Reshaping a minibinder against an RNA polymerase sigma factor

The starting design was a helical minibinder of 66 residues that rested mainly by its second and third helices against a largely helical surface of its target, an RNA polymerase sigma factor from the Terrabacteria group (possibly a single domain of it). The structures and binding effects described here, however plausible, were computed and not measured.

Target sequence: MAEDSEIVRLFARHDEAAVDAAKQKYGEYLGGVARGILHDARDAEECVNDALLAAWEQIPAAPPANLKAYLKTLTRNICVSRVRSNSALKRKAQQDAEPLDELEELLDGGDVAEQVEAAELAAAISQFLRGRKADERNVFIRRYWFGDSVDDIAKRFGLGQSKVKMTLKRTRDRLRDALRKAGHIT

Starting binder sequence: DDEEEEETLKNLRRIMKDPNFKNMAAYFERYKETGNELYLAMIAAAYPGLSVEQVKSVYELYFELQ

In silico complex, binder last:
């Protein structure tokens, strides 16, 4: 069991043995801290290893007076950063998927007709959009090809969010009707 | 054919970097999950210079490279 002063000295020399010594002495403690934040044992273990590596990089320039407190703070900061990244990615993924969920509603429980070629469907979609008024077409394009949120579309075109939603629904309903009439969907 | 594969790779790089179609990967993912031709047709409608077959080749290449 190594003294903290010895472990700090190993870190200060940039000695790789510092990581193993710190992990042997404080690994379970830091693991407990990380699990309290991340709630996943594998993620917690990765965060502890990242913290020990960061200590190995940072301590030579600025050795701590209290090694245990230093490692706890570093571990906690790394874990919190990981939580923030995961939450931002999850929110982003949900936003990207919402337009496609709306397109699935276009089928209204039906399906693309079995004998319709995708090229005929694509041509029908293109022709439909060329026949729309510019504001209706532009709102549709921003939603379904640019992937803009309803809020971003509202700001861009100076509209209320409810107006954007109604415009998108109306356009989807009209597209569905056009595709059904042409025999492209059931 | 090496020329077709090179053209497909060129199309993939162009499409994935297009600032006017930022959710393309989501369409590829949804087409893979559902098999619904609507998603492939929406992509093809955005690129009138590409055939649906070329779009499908780009789709297949996209997943081979993942």
């Amino acid at each position: 069991m190594a003294e903290d002063s010895e472990i700090v000295r190993l870190f200060a020399r940039h000695d790789e043995a510092a990581v193993d010594a710190a992990k042997q002495k404080y690994g379970e403690y830091l693991g407990g801290v990380a699990r309290g934040i991340l709630h996943d044992a594998r993620d917690a273990e990765e965060c502890v290893n990242d913290a020990l590596l960061a200590a190995w990089e940072q301590i030579p320039a600025a050795p701590p007076a209290n090694l245990k407190a230093y490692l706890k703070t570093l571990t906690r900061n790394i874990c919190v950063s990981r939580v923030r990244s995961n939450s931002a990615l999850k929110r982003k993924a949900q936003q990207d998927a919402e337009p496609l969920d709306e397109l699935e509603e276009l089928l209204d429980g039906g399906d693309v007709a079995e004998q319709v070629e995708a090229a005929e469907l694509a041509a029908a979609i293109s022709q439909f959009l060329r026949g729309r008024k510019a504001d209706e077409r532009n709102v549709f394009i921003r939603r379904y090809w640019f992937g803009d949120s309803v809020d971003d579309i509202a700001k861009r075109f100076g509209l209320g969010q409810s107006k954007v939603k109604m415009t998108l629904k109306r356009t989807r309903d009209r597209l569905r009707d056009a595709l059904r009439k042409a025999g492209h969907i059931t | 054919d090496d020329e077709e594969e090179e053209e497909t790779l060129k199309n993939l790089r162009r499409i994935m970097k297009d600032p006017n179609f930022k959710n393309m990967a989501a369409y590829f993912e949804r087409y893979k999950e559902t098999g619904n031709e609507l998603y492939l047709a929406m992509i093809a409608a955005a690129y009138p210079g590409l055939s649906v077959e070329q779009v499908k080749s780009v789709y297949e290449l996209y997943f081979e490279l993942q």

On the binder's second helix, Asn20, Phe21, Lys22 and Asn23 met an aromatic stretch of the target, Tyr144, Trp145 and Phe146, partly through hydrogen bonds to its backbone. Binder Tyr27 lay against target Leu100, Leu103 and Tyr144, while binder Arg30 formed salt bridges with target Asp101 and Glu104. From the third helix, binder Met42 reached among target Leu103, Ile125, Phe140 and Trp145. Each variant below carried swaps in the binder and was compared with the parent sequence, meaning the best design up to that point.

The first variant was p.Arg30Phe/p.Leu38Trp/p.Ala46Gln. Besides making its salt bridges, Arg30 had touched target Leu100, while Leu38 had met target Leu103 and Ala46 target Trp145. The combination was predicted to impair binding severely. No reliable bound arrangement emerged, so new contacts could not be read. Lost charge pairing and crowding by tryptophan were both possible causes.

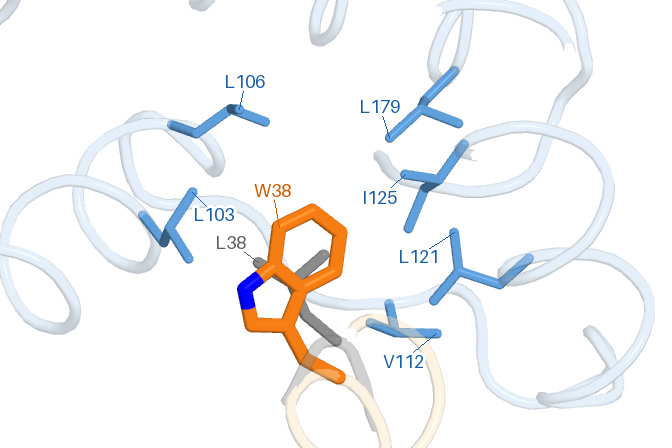
The p.Leu38Trp swap near target Leu103, Leu121 and Ile125, with the old side chain gray, the new one orange and target residues blue. Here and below, any dashes link polar atoms that lie close in one sampled model; the description keeps to bonds found in a majority of the models.

In p.Lys22Leu/p.Ala26Glu/p.Arg30Gly, all the swaps fell on the second helix. Lys22 had shared a backbone hydrogen bond with target Trp145, and Ala26 and Arg30 had covered target Leu100. This variant was predicted to be highly damaging, and its placement was uncertain. Removing arginine while adding glutamate may have suited the acidic target patch poorly, and glycine tends to weaken helices.

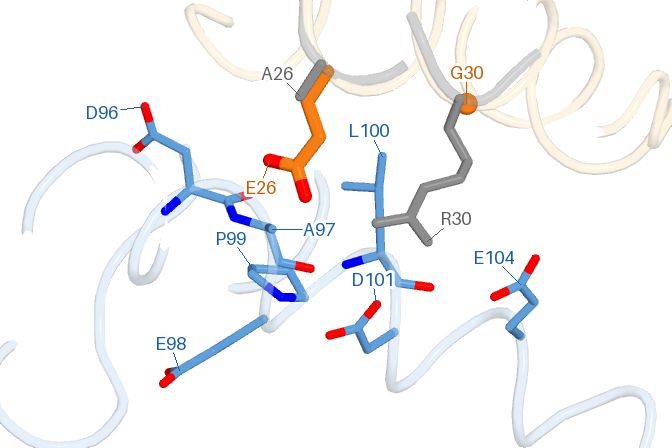
The p.Arg30Gly and p.Ala26Glu swaps, overlaid on the parent's pose, near target Asp96, Leu100, Asp101 and Glu104.

The variant p.Phe21Leu/p.Leu38Tyr/p.Tyr39Phe replaced residues that had touched target Trp145, Leu103 and Leu100, respectively. It was predicted to impair binding. The complex was too uncertain for contacts to explain this, although a tyrosine hydroxyl at position 38 might have been costly in such nonpolar surroundings.

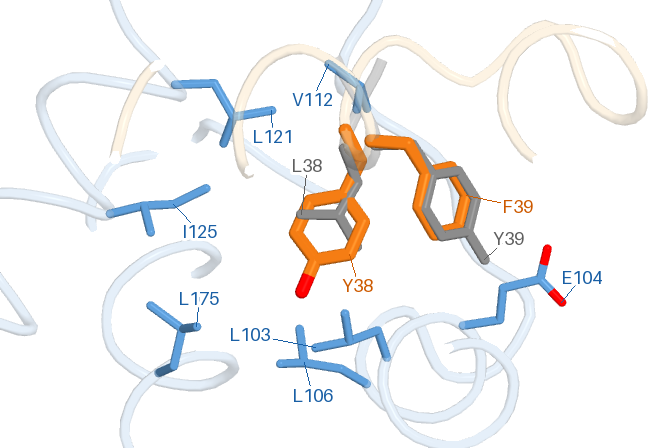
The p.Leu38Tyr and p.Tyr39Phe swaps with target Leu103, Glu104, Leu121 and Ile125.

The swap p.Thr34Lys altered a second-helix residue that had made no lasting contact with the target. Binding was predicted to stay about the same, and the parent sequence was kept. Lys34 formed a salt bridge with target Glu104, and binder Asn36 gained a hydrogen bond to target Asp111. Such polar pairs may have only repaid the cost of displacing water.

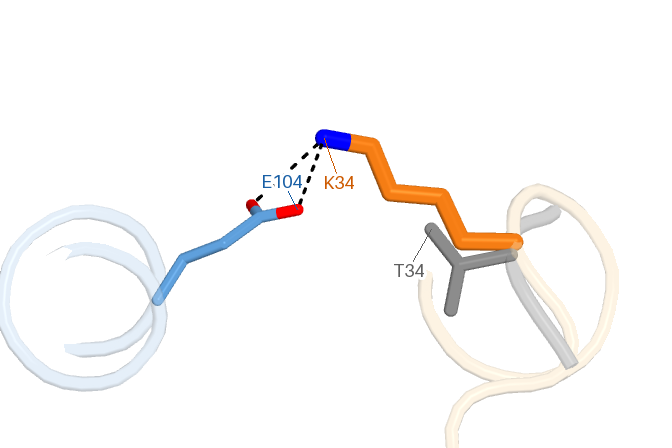
The p.Thr34Lys swap beside target Glu104.

Larger side chains came in with p.Phe21Tyr/p.Ala41Val/p.Val52Trp. Phe21 had rested on target Trp145, Ala41 on target Leu121 and Ala122, and Val52, in the fourth helix, on target Ala118 and Ala119. Together the swaps were predicted to be damaging. The binder could not be placed reliably, perhaps because the extra bulk held closely fitting helices apart.

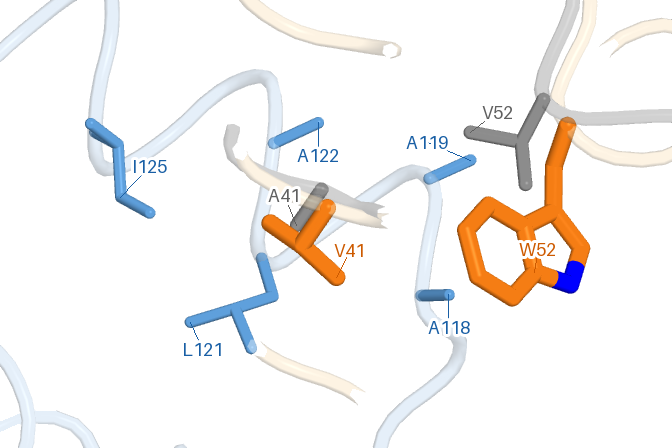
The p.Ala41Val and p.Val52Trp swaps with target Ala118, Ala119, Leu121 and Ala122.

With p.Ala46Leu, a third-helix residue touching target Trp145 grew longer. The swap was predicted to be tolerated without benefit and was not retained. Leu46 still met that tryptophan and binder Met24 joined it, but binder Phe21 lost its contact there and binder Met42 its backbone hydrogen bond. Gains and losses apparently cancelled.

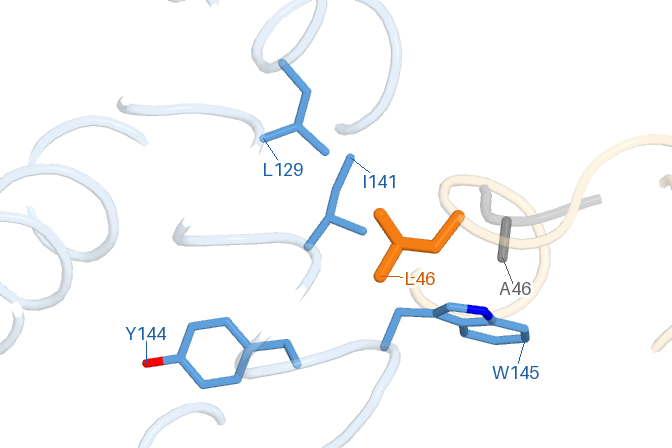
The p.Ala46Leu swap among target Leu129, Ile141, Tyr144 and Trp145.

The swap p.Glu37Asp shortened a third-helix side chain that had only grazed target Val112, Ala118 and Leu121. Its predicted effect was neutral, so the parent sequence stood. Asp37 lay against target Ala118 with the same negative charge, which probably left the local chemistry much as before.

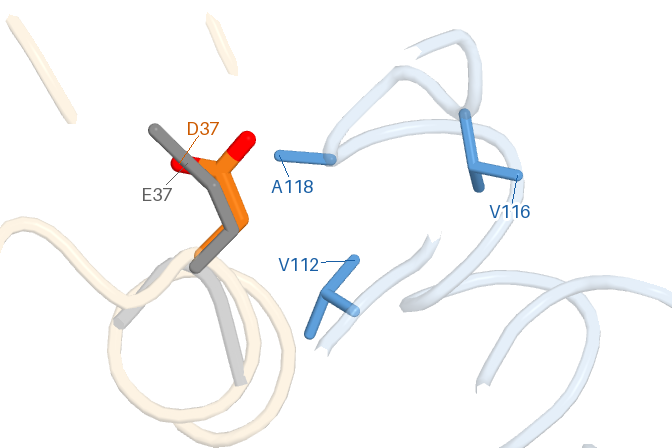
The p.Glu37Asp swap near target Val112, Val116 and Ala118.

In the first helix, p.Met16Lys changed a residue that had no consistent contact with the target. It was predicted to improve binding greatly, and this variant became the parent sequence. Lys16 made no steady contact either. Elsewhere, binder Pro19 and Asn23 gained contact with target Phe146, and Asn23 hydrogen-bonded to the backbone of target Trp145. Binder Phe21, Ala26 and Arg30 lost their links to target Trp145, Leu100 and Asp101, respectively. The contacts did not clearly explain so large a gain; lysine may have acted indirectly, changing how the start of the second helix settled.

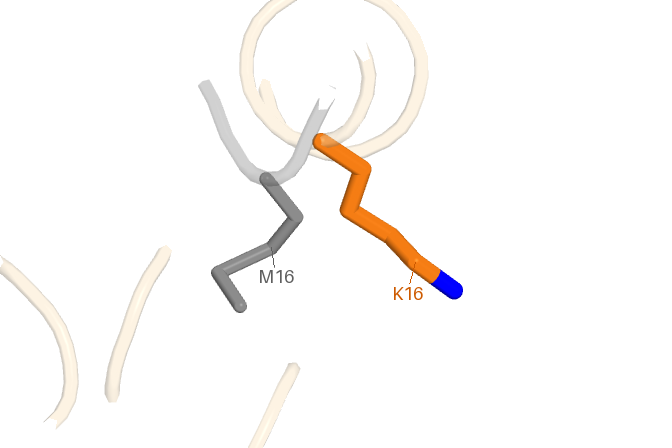
The p.Met16Lys swap, with the old binder overlaid on the new pose and no target residue near enough to draw.

Next, p.Asn20Tyr put a ring on the second helix where asparagine had touched target Phe146. Predicted binding hardly moved, and the swap was dropped. Tyr20 reached both Trp145 and Phe146 of the target, but losses elsewhere, including the hydrogen bond from binder Glu37 to target Ala118, may have offset the added aromatic contact.

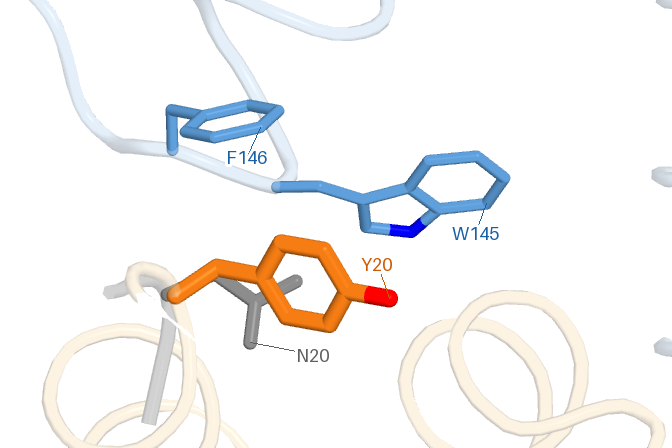
The p.Asn20Tyr swap beside target Trp145 and Phe146.

The swap p.Glu37Gln removed the charge from a residue that, in this parent, touched target Ala118 and hydrogen-bonded to its backbone. It was predicted to be tolerated but no better, and Glu37 stayed. Glutamine preserved those interactions and added a hydrogen bond to the backbone of target Val116, seemingly too little to matter alone.

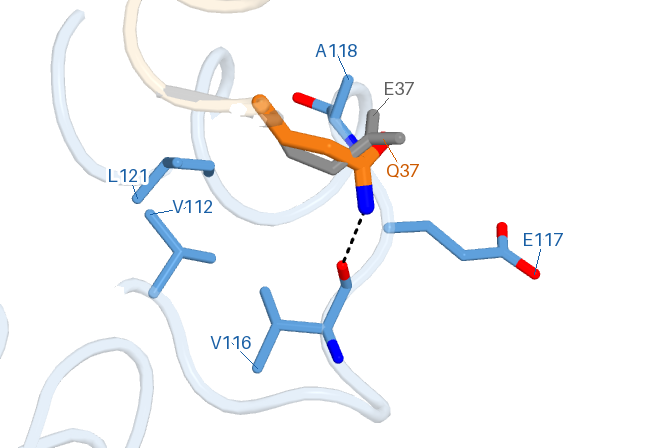
The p.Glu37Gln swap with target Val112, Val116, Glu117 and Ala118.

In p.Glu33Met/p.Leu38Lys/p.Leu40Met, the old Glu33 had lacked a steady partner, whereas Leu38 had leaned on target Leu107 and Leu40 on target Ala118. The set was predicted to be severely damaging. Lys38 formed a salt bridge with target Glu114 but lay among target Leu107, Leu121 and Ile185, and Met40 only brushed target Ala118. Binder Tyr39 also lost its hydrogen bond to target Glu104. A charge in that greasy neighborhood plausibly cost more than the salt bridge returned, though the lysine was not tested alone.

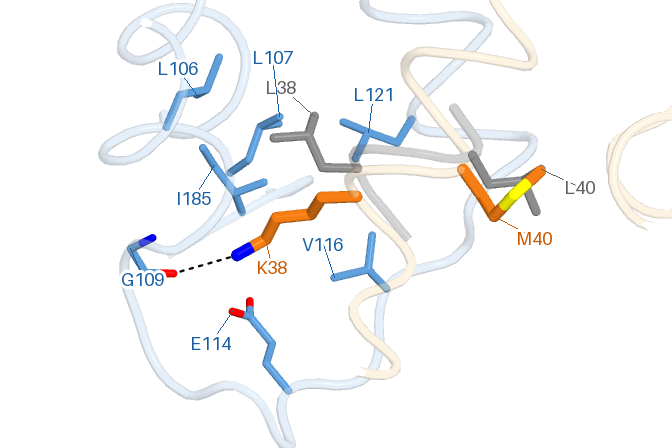
The p.Leu38Lys and p.Leu40Met swaps with target Leu107, Glu114, Leu121 and Ile185.

In the loop between the binder's second and third helices, p.Asn36Val replaced a residue in faint contact with target Leu107, Asp111 and Val112. This was predicted to impair binding. Val36 settled against target Leu107, but binder Pro19 and Asn23 lost target Phe146, and nearby contacts reverted toward those of the starting design. Asparagine can adopt backbone shapes that valine resists, so the loop may have helped to position the second helix.

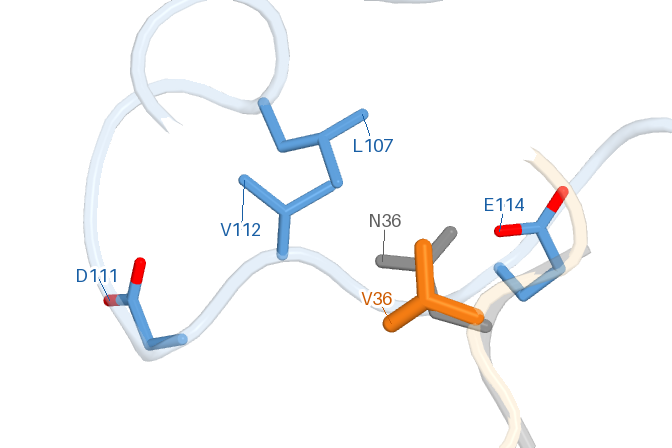
The p.Asn36Val swap near target Leu107, Asp111, Val112 and Glu114.

At the center of the interface, p.Met42Phe exchanged the side chain lying among target Leu103, Ile125, Phe140 and Trp145. Binding was predicted to be essentially unchanged, and methionine remained. The ring reached target Leu106 and Leu175 and gave up packing against target Trp145, while the backbone hydrogen bond survived. This hollow seemed to accept either large nonpolar residue.

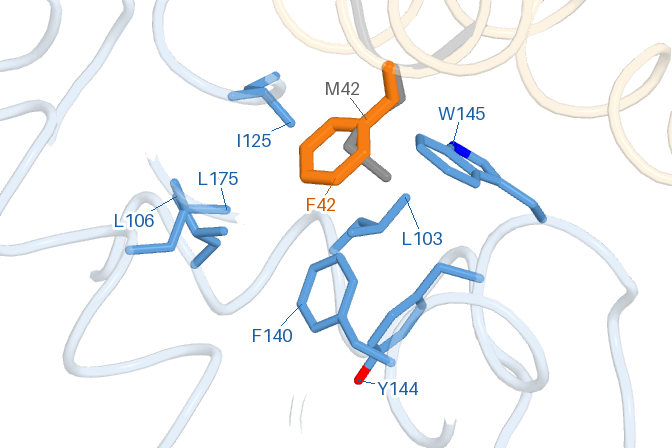
The p.Met42Phe swap among target Leu103, Leu106, Ile125, Phe140, Trp145 and Leu175.

One helical turn along, p.Ala45Val enlarged a residue facing target Ala122, Ile125 and Trp145. It was predicted to be advantageous and joined Lys16 in the parent sequence. Val45 had the same partners and probably filled the space between them more fully, even though some other contacts lapsed, including that of binder Met42 with target Ile125.

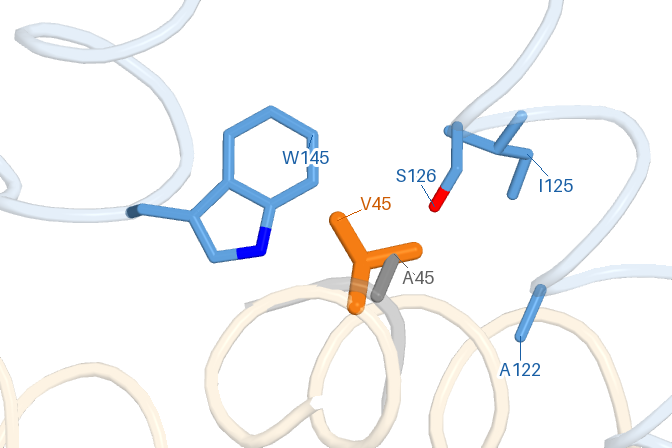
The p.Ala45Val swap with target Ala122, Ile125, Ser126 and Trp145.

The variant p.Ala26Glu/p.Arg30Lys/p.Met42Asp followed. Ala26 had skimmed target Asp96 and Leu100, Arg30 had engaged target Leu100 and Glu104, and Met42 had rested against target Leu103 and Trp145. These swaps were predicted to impair binding greatly, and no dependable complex was obtained. Aspartate in a hydrophobic hollow was the likeliest cause, although losing the arginine could have contributed.

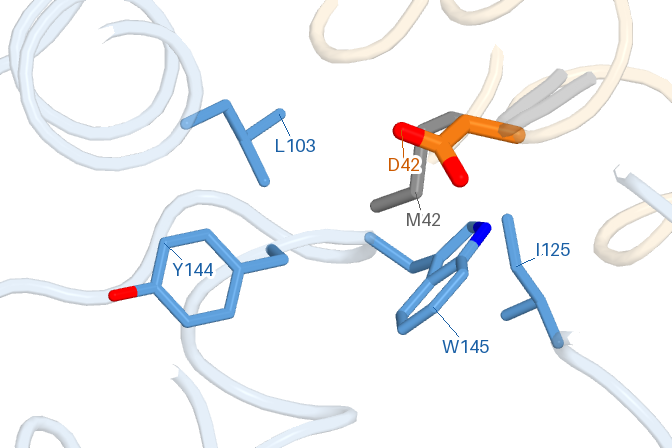
The p.Met42Asp swap, overlaid on the parent's pose, with target Leu103, Ile125, Tyr144 and Trp145.

Then p.Ala26Glu was made alone, at the same site on the fringe of target Asp96 and Leu100. It was predicted to be neutral and was not carried forward. Glu26 made only glancing contact with target Leu100, which suggested that the preceding damage had depended on the swaps at binder positions 30 or 42.

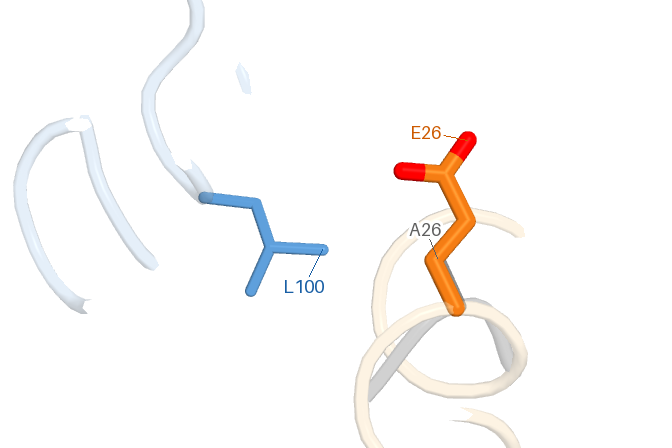
The p.Ala26Glu swap near target Leu100, with the old binder overlaid on the new pose.

In p.Asn23Ile/p.Glu37Gln/p.Leu38Phe, the outgoing Asn23 had hydrogen-bonded to the backbone of target Tyr144 and Trp145 and touched target Phe146. Glu37 had engaged target Ala118, and Leu38 target Leu107. The variant was predicted to improve binding, and all three swaps entered the parent sequence. Ile23 traded hydrogen bonds for nonpolar contact with target Pro99, Trp145 and Phe146. Gln37 bonded to the backbone of target Val116 and Ala118, and Phe38 nestled among target Leu103, Leu107, Leu121, Ile125 and Leu179. Since glutamine alone had been neutral in an earlier parent, the hydrophobic swaps were the likelier contributors, though their effects could not be separated. Phenylalanine may have fitted because it lacks both tyrosine's hydroxyl and tryptophan's bulk.

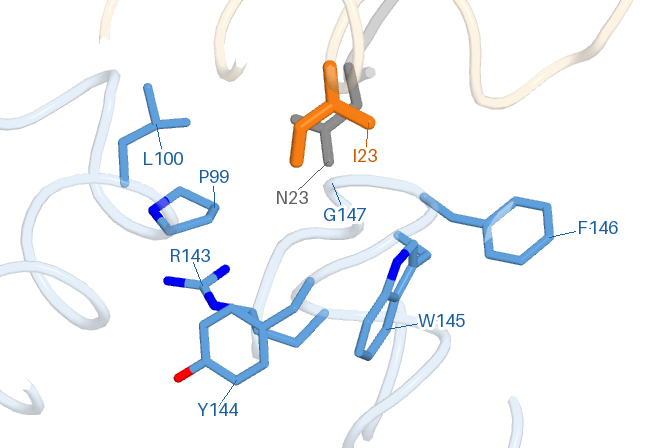
The p.Asn23Ile swap with target Pro99, Leu100, Tyr144, Trp145 and Phe146.

The variant p.Lys10Ala/p.Val52Ala/p.Tyr59Ala trimmed the first and fourth helices. Of the old residues, only Val52 had steadily touched the target, at Ala118 and Ala119. The trimming was predicted to be damaging and was not kept. Ala52 retained those partners, but binder Leu40 lost target Ala118 and binder Met42 lost target Leu103, despite new contacts for binder Asn20 and Ile23. Smaller side chains may have loosened the interface or the binder's own fold.

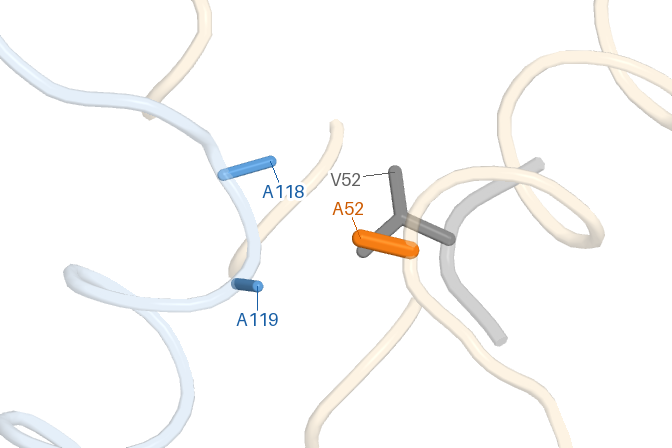
The p.Val52Ala swap beside target Ala118 and Ala119.

The best design overall carried p.Met16Lys/p.Asn23Ile/p.Glu37Gln/p.Leu38Phe/p.Ala45Val. It was predicted to bind far better than the starting design, with a confidently modelled interface.

Final binder sequence: DDEEEEETLKNLRRIKKDPNFKIMAAYFERYKETGNQFYLAMIAVAYPGLSVEQVKSVYELYFELQ

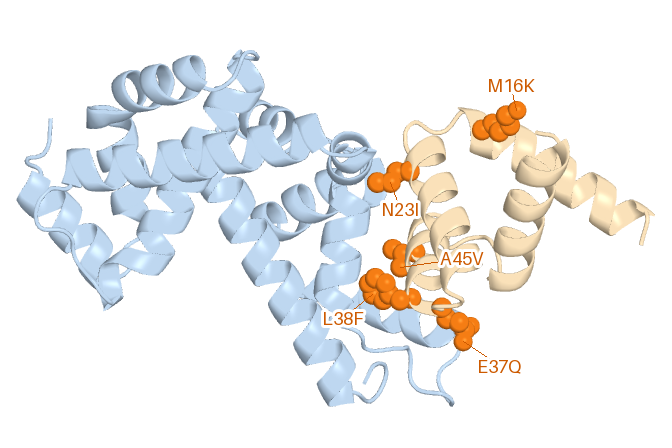
The whole final complex, with the target pale blue, the binder pale orange and side chains that differ from the start as orange spheres.

The predictions favored a binder whose third helix filled the target's hydrophobic surface around Leu103, Leu121, Ile125 and Trp145. On the binder, that meant phenylalanine at 38, methionine or phenylalanine at 42 and valine at 45, with compact Ala41 and Val52 where the helices came close. On its second helix, the favored design set Ile23 and Tyr27 against the target's aromatic stretch and kept Arg30 opposite target Asp101 and Glu104. Lysine at binder position 16 and asparagine at 36 were also favored, probably for indirect reasons.

The predictions disfavored valine at binder position 36 and, on evidence from combined swaps only, charges at 38 or 42, replacement of Arg30 and extra bulk at 41 and 52. An added salt bridge or hydrogen bond at the rim brought no predicted gain by itself.